Substitutions in a minibinder against UPF0340 protein BN810_00511

The target was the UPF0340 protein BN810_00511 from Bacillota, possibly a single domain of it. The site was a largely nonpolar patch of strands and loops with charged residues at its edges.

Target sequence: MDLKEQIKNSLFEIIELSKIKKGQILLIGCSTSEVSGFKIGSHSAEDVGYELAQTALDILNEKGIYIAAQCCEHLNRAVVVSREAISKFNLEEVNVVPWLKGGGSFATATYKLLGDDAAVVETIKADAGLDIGAVMIGMRLKEVAVPVRLKNNKIGEAAVSGARVRPKFIGGERAKYNEDLK

Starting binder, 64 residues: MLTEEQITEALKELVKRQAKAEGVKLTDYHLWFNTQLYLEMVKAGPGYTEEEIERIYEEVKKSQ

A model of the two together, with the target as the first chain:
């Protein structure tokens, strides 16, 4: 199964399991070095990042879900988003341009693919997430984030897991809760 | 053979090391969540090898 099919399957699965809806935002953190591992030498990190980002963006655009691509630590895990998302989610744009050595390949590719619509924000609280290669996505999710086990748990050599979000429970022993929000 | 609790403790240490190396300060909530997410990677497939988990767990045990 090629990388495009693998990320497609993981995305469809997390979209279904998280119950994320049109108009919401999905965070993707991706280590292309973990995807490639030490055994894959036919693709550059740039090519792998572009292929994965293109596939993700095509799927999310079709479903009306906003992408949020987490940068690497060199940019403080800033998040690439569309300018439409800035307005919709009341985000504050920051000035940095991701590139291969300062942002990571997936986030850099997402920035390039968004073109004139590309923006970067310092942080976001996304409605669901996909962690490709153990890149600490938890800080960019709404509370309460809940780990989701995926059947589609591998992209290249990278382990993959997802996150959904539920509202906090509040109140004490006498509180009643909506079962649909658990 | 490590229990799930022992695996979780090893993964918690891995998240702490990753955060420290990258200059990230994690709240207890974020530490817990990232640890649980990595645990799902291990339970669902080859997120981390059994050998790597055992090595980290033994290091944690020694530091206690």
């Amino acid at each position: 199964m090629d990388l495009k099919e693998q990320i497609k399957n993981s995305l469809f699965e997390i979209i279904e399991l998280s119950k994320i809806k049109k108009g919401q935002i999905l965070l993707i953190g991706c280590s292309t070095s973990e995807v490639s591992g030490f055994k894959i030498g036919s693709h550059s990190a740039e090519d792998v990042g572009y292929e994965l980002a293109q596939t993700a963006l095509d799927i999310l655009n079709e479903k009306g879900i906003y992408i949020a691509a987490q940068c690497c630590e060199h940019l403080n895990r800033a998040v690439v988003v569309s300018r439409e998302a800035i307005s919709k989610f009341n985000l504050e744009e920051v000035n940095v341009v991701p590139w291969l050595k300062g942002g990571g390949s997936f986030a850099t590719a997402t920035y390039k693919l968004l073109g004139d619509d590309a923006a970067v924000v310092e942080t976001i609280k996304a409605d669901a997430g996909l962690d490709i290669g153990a890149v600490m996505i938890g800080m960019r999710l709404k509370e309460v984030a809940v780990p989701v086990r995926l059947k589609n748990n591998k992209i290249g050599e990278a382990a993959v897991s997802g996150a959904r979000v539920r509202p906090k429970f509040i109140g004490g022993e006498r509180a009643k809760y909506n079962e649909d929000l658990k | 053979m490590l229990t799930e609790e022992q695996i979780t403790e090893a993964l918690k240490e891995l998240v702490k090391r990753q955060a420290k190396a990258e200059g990230v300060k994690l709240t207890d909530y974020h530490l817990w969540f990232n640890t649980q997410l990595y645990l799902e990677m291990v339970k669902a497939g080859p997120g981390y090898t059994e050998e790597e988990i055992e090595r980290i767990y033994e290091e944690v045990k020694k530091s206690q």

The binder's second helix lay across target residues 134–139, 145–147 and 159–163, while its first helix reached E73, R77 and M136. All structures and binding outcomes here came from computation, not experiment. Each mutant was compared with the baseline, the best design up to that point.

N34V+Y48R left predicted binding essentially unchanged. Binder V34 still touched target M136 but lacked the asparagine's hydrogen bond to the G138 backbone. Binder R48, replacing a loop tyrosine that grazed A134, formed a salt bridge with the target's E34. The two effects may have cancelled, or both may have been minor. Neither substitution was kept.

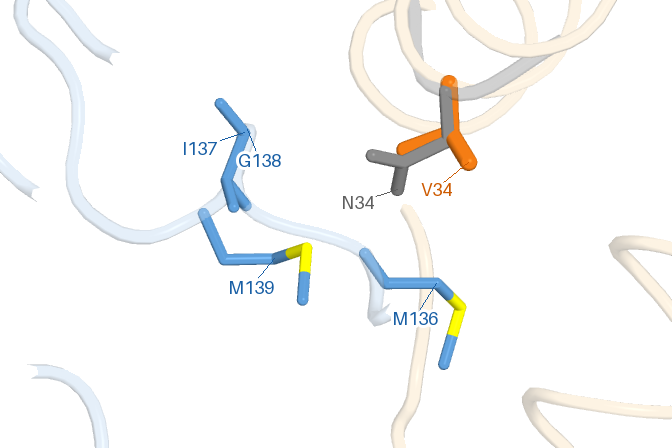
N34V beside target M136, I137, G138 and M139, with the old side chain gray, the new one orange and target residues blue. Dashes in these pictures mark polar contacts in a single prediction; the description keeps to bonds found in a majority of the models.

F33L was predicted to boost binding. The phenylalanine, on the second helix, had spread over target G138, L141, A145, V146, P147 and A163, whereas leucine touched only G138 and A145. However, binder N34 gained a hydrogen bond to the I137 backbone, and the backbone of binder L37 gained one to S161. The smaller side chain may have let the helix settle more favorably. This mutant became the baseline.

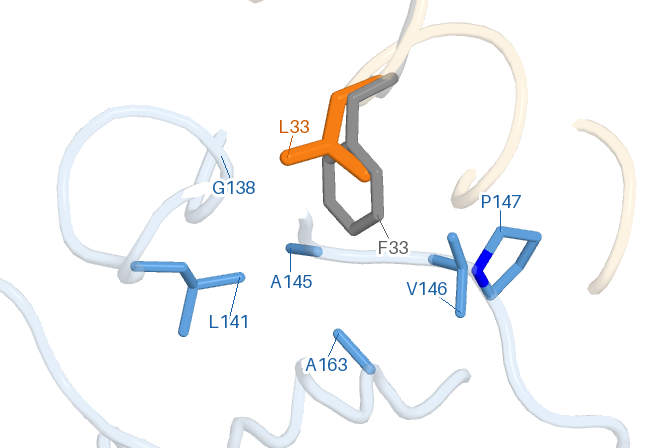
F33L with target G138, L141, A145, V146, P147 and A163.

M41D was a far poorer predicted binder. The methionine, further along the same helix, had nestled against target D131, A134, A159 and S161, and the mutant could not be placed reliably on the target. Aspartate probably removed nonpolar packing while bringing a negative charge close to D131. M41 stayed.

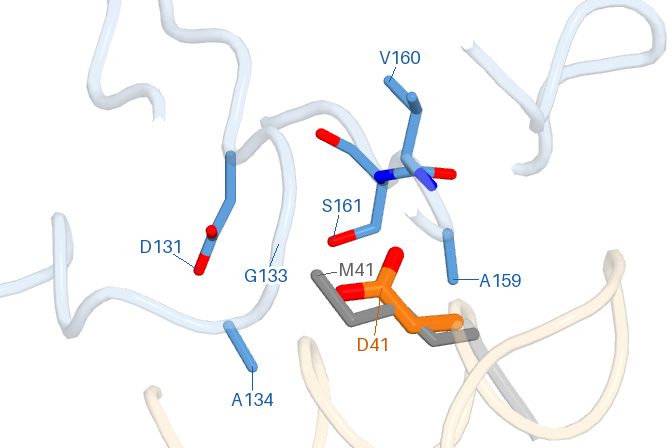
M41D laid onto the earlier pose, near target D131, A134, A159 and S161.

H30M+L37K was predicted to be severely damaging and was dropped. Binder H30 had rested on target M139, and binder L37 against I137, P147 and A163. The mutant had no dependable binding pose. Burying a charged lysine among those nonpolar residues was the likelier problem, although the pairing left the cause unresolved.

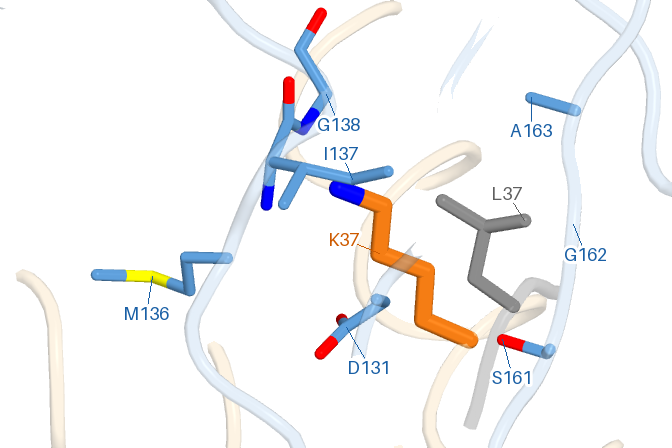
L37K laid onto the earlier pose, near target I137, S161, G162 and A163.

H30T was predicted to be tolerated, with no clear change in binding. Threonine touched target M139 as histidine had, and binder V24 picked up a contact with M136. The imidazole ring therefore seemed unnecessary for this contact. The baseline retained H30.

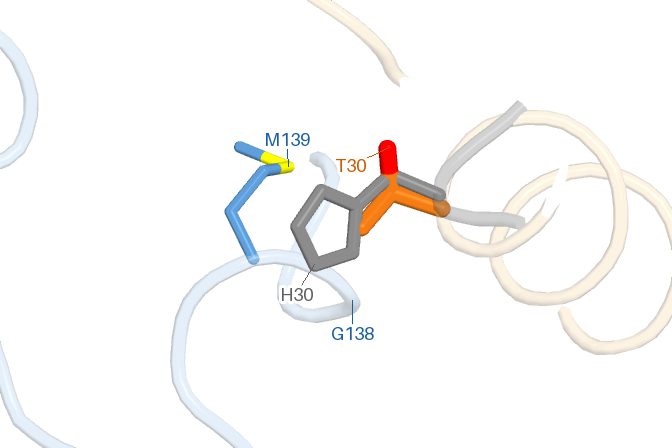
H30T next to target G138 and M139.

Y29I+Y38F gave a predicted gain. Binder Y29 had contacted target E143 and V144 and hydrogen-bonded to the A145 backbone, while isoleucine only brushed E143. Binder F38 gave up the tyrosine's hydrogen bonds to the A134 and M136 backbones but lay against both residues. Elsewhere, binder L33 reached V146 and L37 added S161 and G162, while Q18 lost its hydrogen bond to A134. Better seating of the helix may have outweighed the lost polar bonds. Neither substitution could be credited alone, and both entered the baseline.

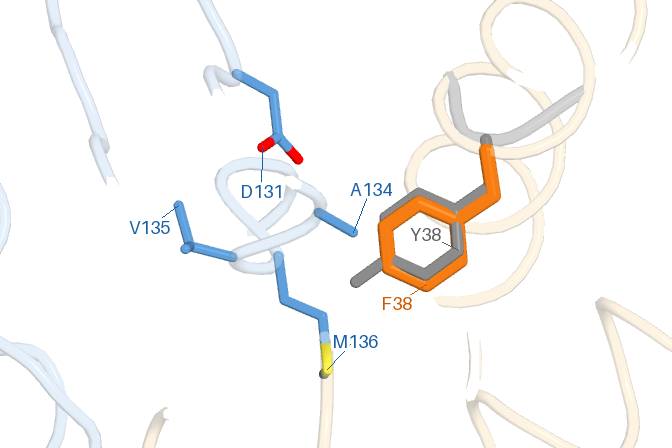
Y38F with target D131, A134, V135 and M136.

L33W was predicted to diminish binding sharply. Tryptophan kept the leucine's contacts with target G138 and A145, lost V146 and extended to K142, E143 and V144. The binder shifted, and its L37 came away from G162. As with phenylalanine, a bulky ring touched more of the target but apparently seated the helix less well. Leucine was retained.

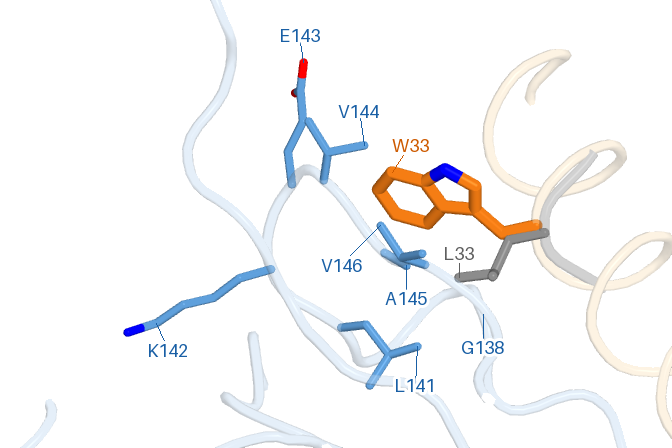
L33W among target G138, K142, E143, V144, A145 and V146.

L37I+V60K produced a large predicted loss and was discarded. Binder I37 touched target D131 and I137 but lost the leucine's contacts with P147, S161, G162 and A163, along with the backbone hydrogen bond to S161. On the third helix, V60 had only skimmed A134, and K60 made no lasting contact. This pointed to isoleucine, which branches closer to the backbone, as a poor fit, though an effect of K60 could not be excluded.

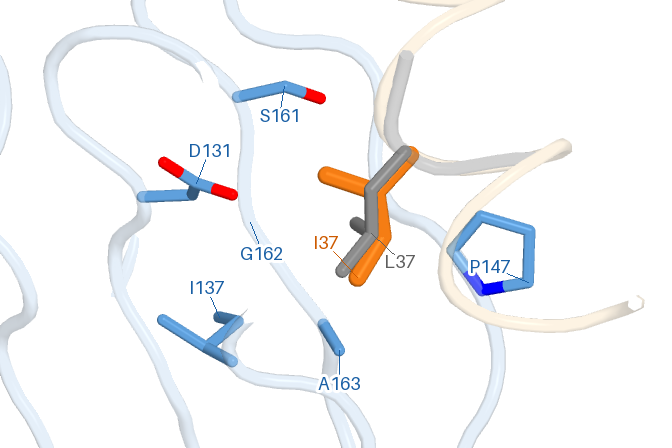
L37I with target D131, I137, P147, S161, G162 and A163.

With L33N, the design was a much poorer predicted binder. Asparagine hydrogen-bonded to the backbones of target G138 and A145 but lost the leucine's contact with V146. The pose moved, and binder L37 lost its hold on S161 and G162. Asparagine is close to leucine in size, so position 33 appeared to need nonpolar character as well as moderate bulk. L33 stayed.

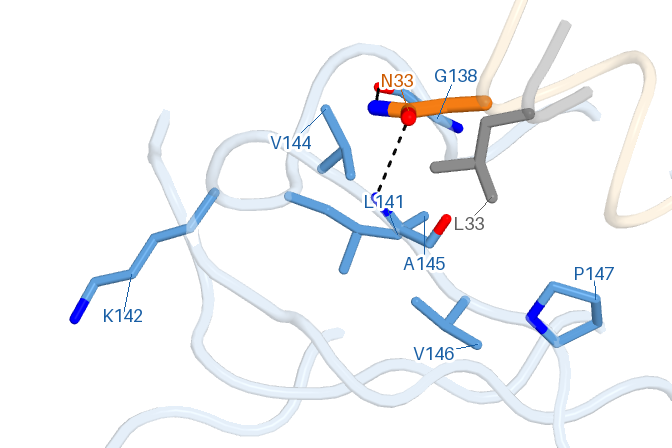
L33N near target G138, A145, V146 and P147.

M41W was predicted to be highly damaging. Methionine had reached target D131, A134, A159, V160 and S161, but tryptophan met only A134 and A159. Binder N34 also lost its hydrogen bond to I137. The rigid ring probably could not enter the space that a slender, flexible chain had filled, so being nonpolar was not enough. The substitution was rejected.

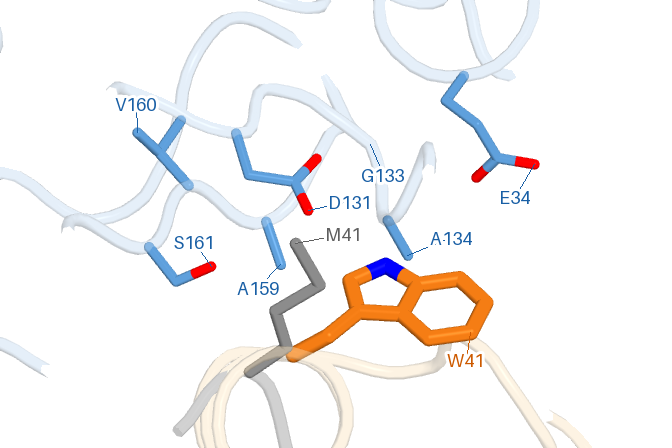
M41W with target D131, A134, A159, V160 and S161.

Q18F was predicted to diminish binding and was not kept. On the binder's first helix, phenylalanine touched target M136 just as glutamine had, gaining no new partner. Binder E59 moved away from the target's E34, but since these carry the same charge, the contacts offered no clear explanation for the result.

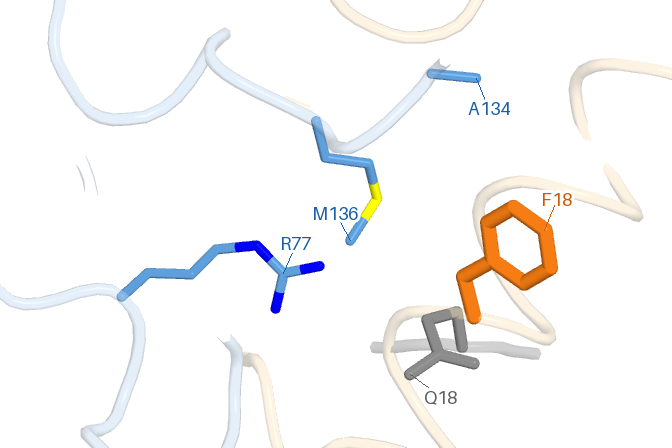
Q18F near target R77, A134 and M136.

E22D+L26W resulted in a predicted loss. Binder D22, at the end of the first helix, preserved the glutamate's salt bridge with target R77 and its closeness to the like-charged E73. In the following loop, W26 added R77 and M136 to the leucine's contact with M139. Meanwhile, binder Q18 left M136 and L37 left G162. The tryptophan may have crowded this edge, but the shorter acid could also have contributed. The baseline was unchanged.

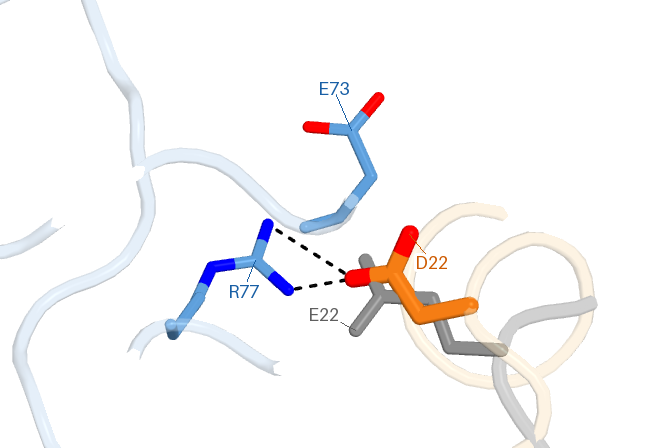
E22D beside target E73 and R77.

F38H was a poorer predicted binder. Histidine kept the phenylalanine's contact with target A134 but lost M136, and binder Q18 regaining its hydrogen bond to A134 did not compensate. A smaller, more polar ring probably covered this nonpolar surface less effectively. F38 was retained.

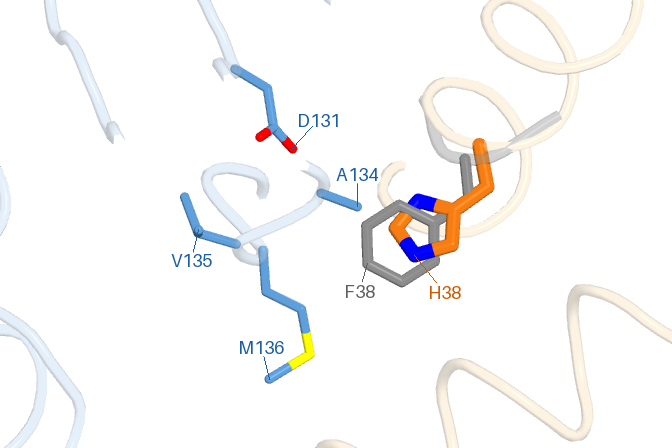
F38H with target D131, A134, V135 and M136.

P46L was predicted to be advantageous. The proline, in the loop after the binder's second helix, had made no consistent target contact. Leucine lay against target N153, K154 and A159, while binder A44 gave up N153. Binder Q18 also recovered its hydrogen bond to A134, and V24 reached M139. The longer nonpolar side chain probably extended the interface over A159 and the hydrocarbon portion of K154. P46L joined the baseline.

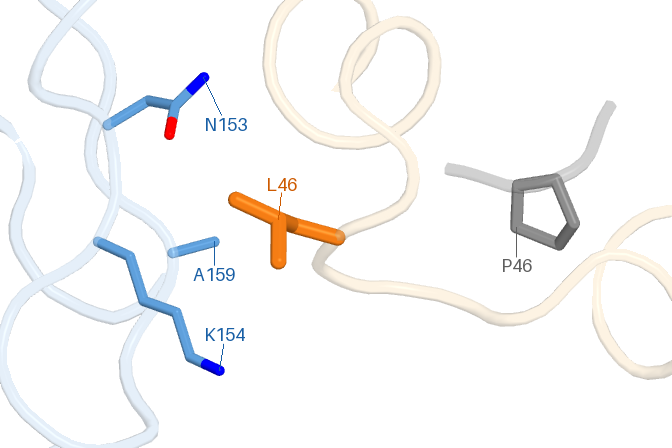
P46L with target N153, K154 and A159, the old binder laid onto the new pose.

H30M+L37K, applied this time to the updated baseline, again gave a large predicted loss. Binder H30 had touched target M139, and L37 had sat among I137, P147, S161, G162 and A163. Once more, no credible pose emerged, so the intervening substitutions had not rescued the pair. The tolerance of H30T made lysine the stronger suspect, though M30 was never tested alone. The pair was dropped.

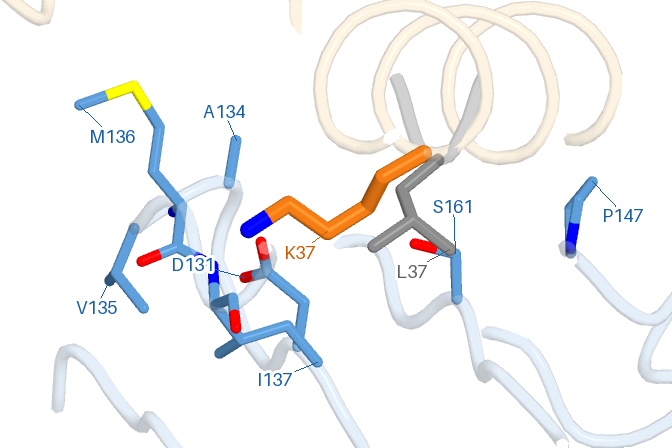
L37K laid onto the earlier pose, near target M136, I137, P147 and S161.

The best design overall carried Y29I+F33L+Y38F+P46L. It was a far better predicted binder than the start, and its interface was modelled with confidence.

Final binder: MLTEEQITEALKELVKRQAKAEGVKLTDIHLWLNTQLFLEMVKAGLGYTEEEIERIYEEVKKSQ

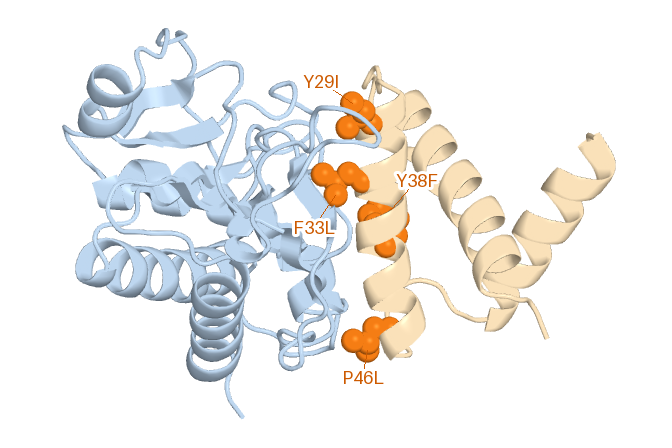
The final complex, with the target pale blue, the binder pale orange and side chains that differ from the start as orange spheres.

Against this target, the predictions favored a well-fitted nonpolar face on the binder's second helix. Position 33 did best with leucine over target G138, A145 and V146. Position 37 favored leucine between I137, P147 and the 161–163 strand, although its alternatives were tested only in pairs. Position 41 favored flexible methionine beside D131 and A159–S161, and position 38 preferred phenylalanine to histidine over A134 and M136. Leucine at loop position 46 extended this face to N153, K154 and A159.

Around that core, the best model retained backbone hydrogen bonds from binder Q18 and N34 to the target, and salt bridges from binder E22 to R77 and E40 to R149, though their individual value was not established. Position 30 accepted histidine or threonine. The predictions argued against bulky rings at 33 and 41, asparagine at 33, phenylalanine at 18, a negative charge at 41, and probably lysine or isoleucine at 37. Extra contacts or hydrogen bonds from a single side chain tended not to help predicted binding when they came with poorer seating of the helix.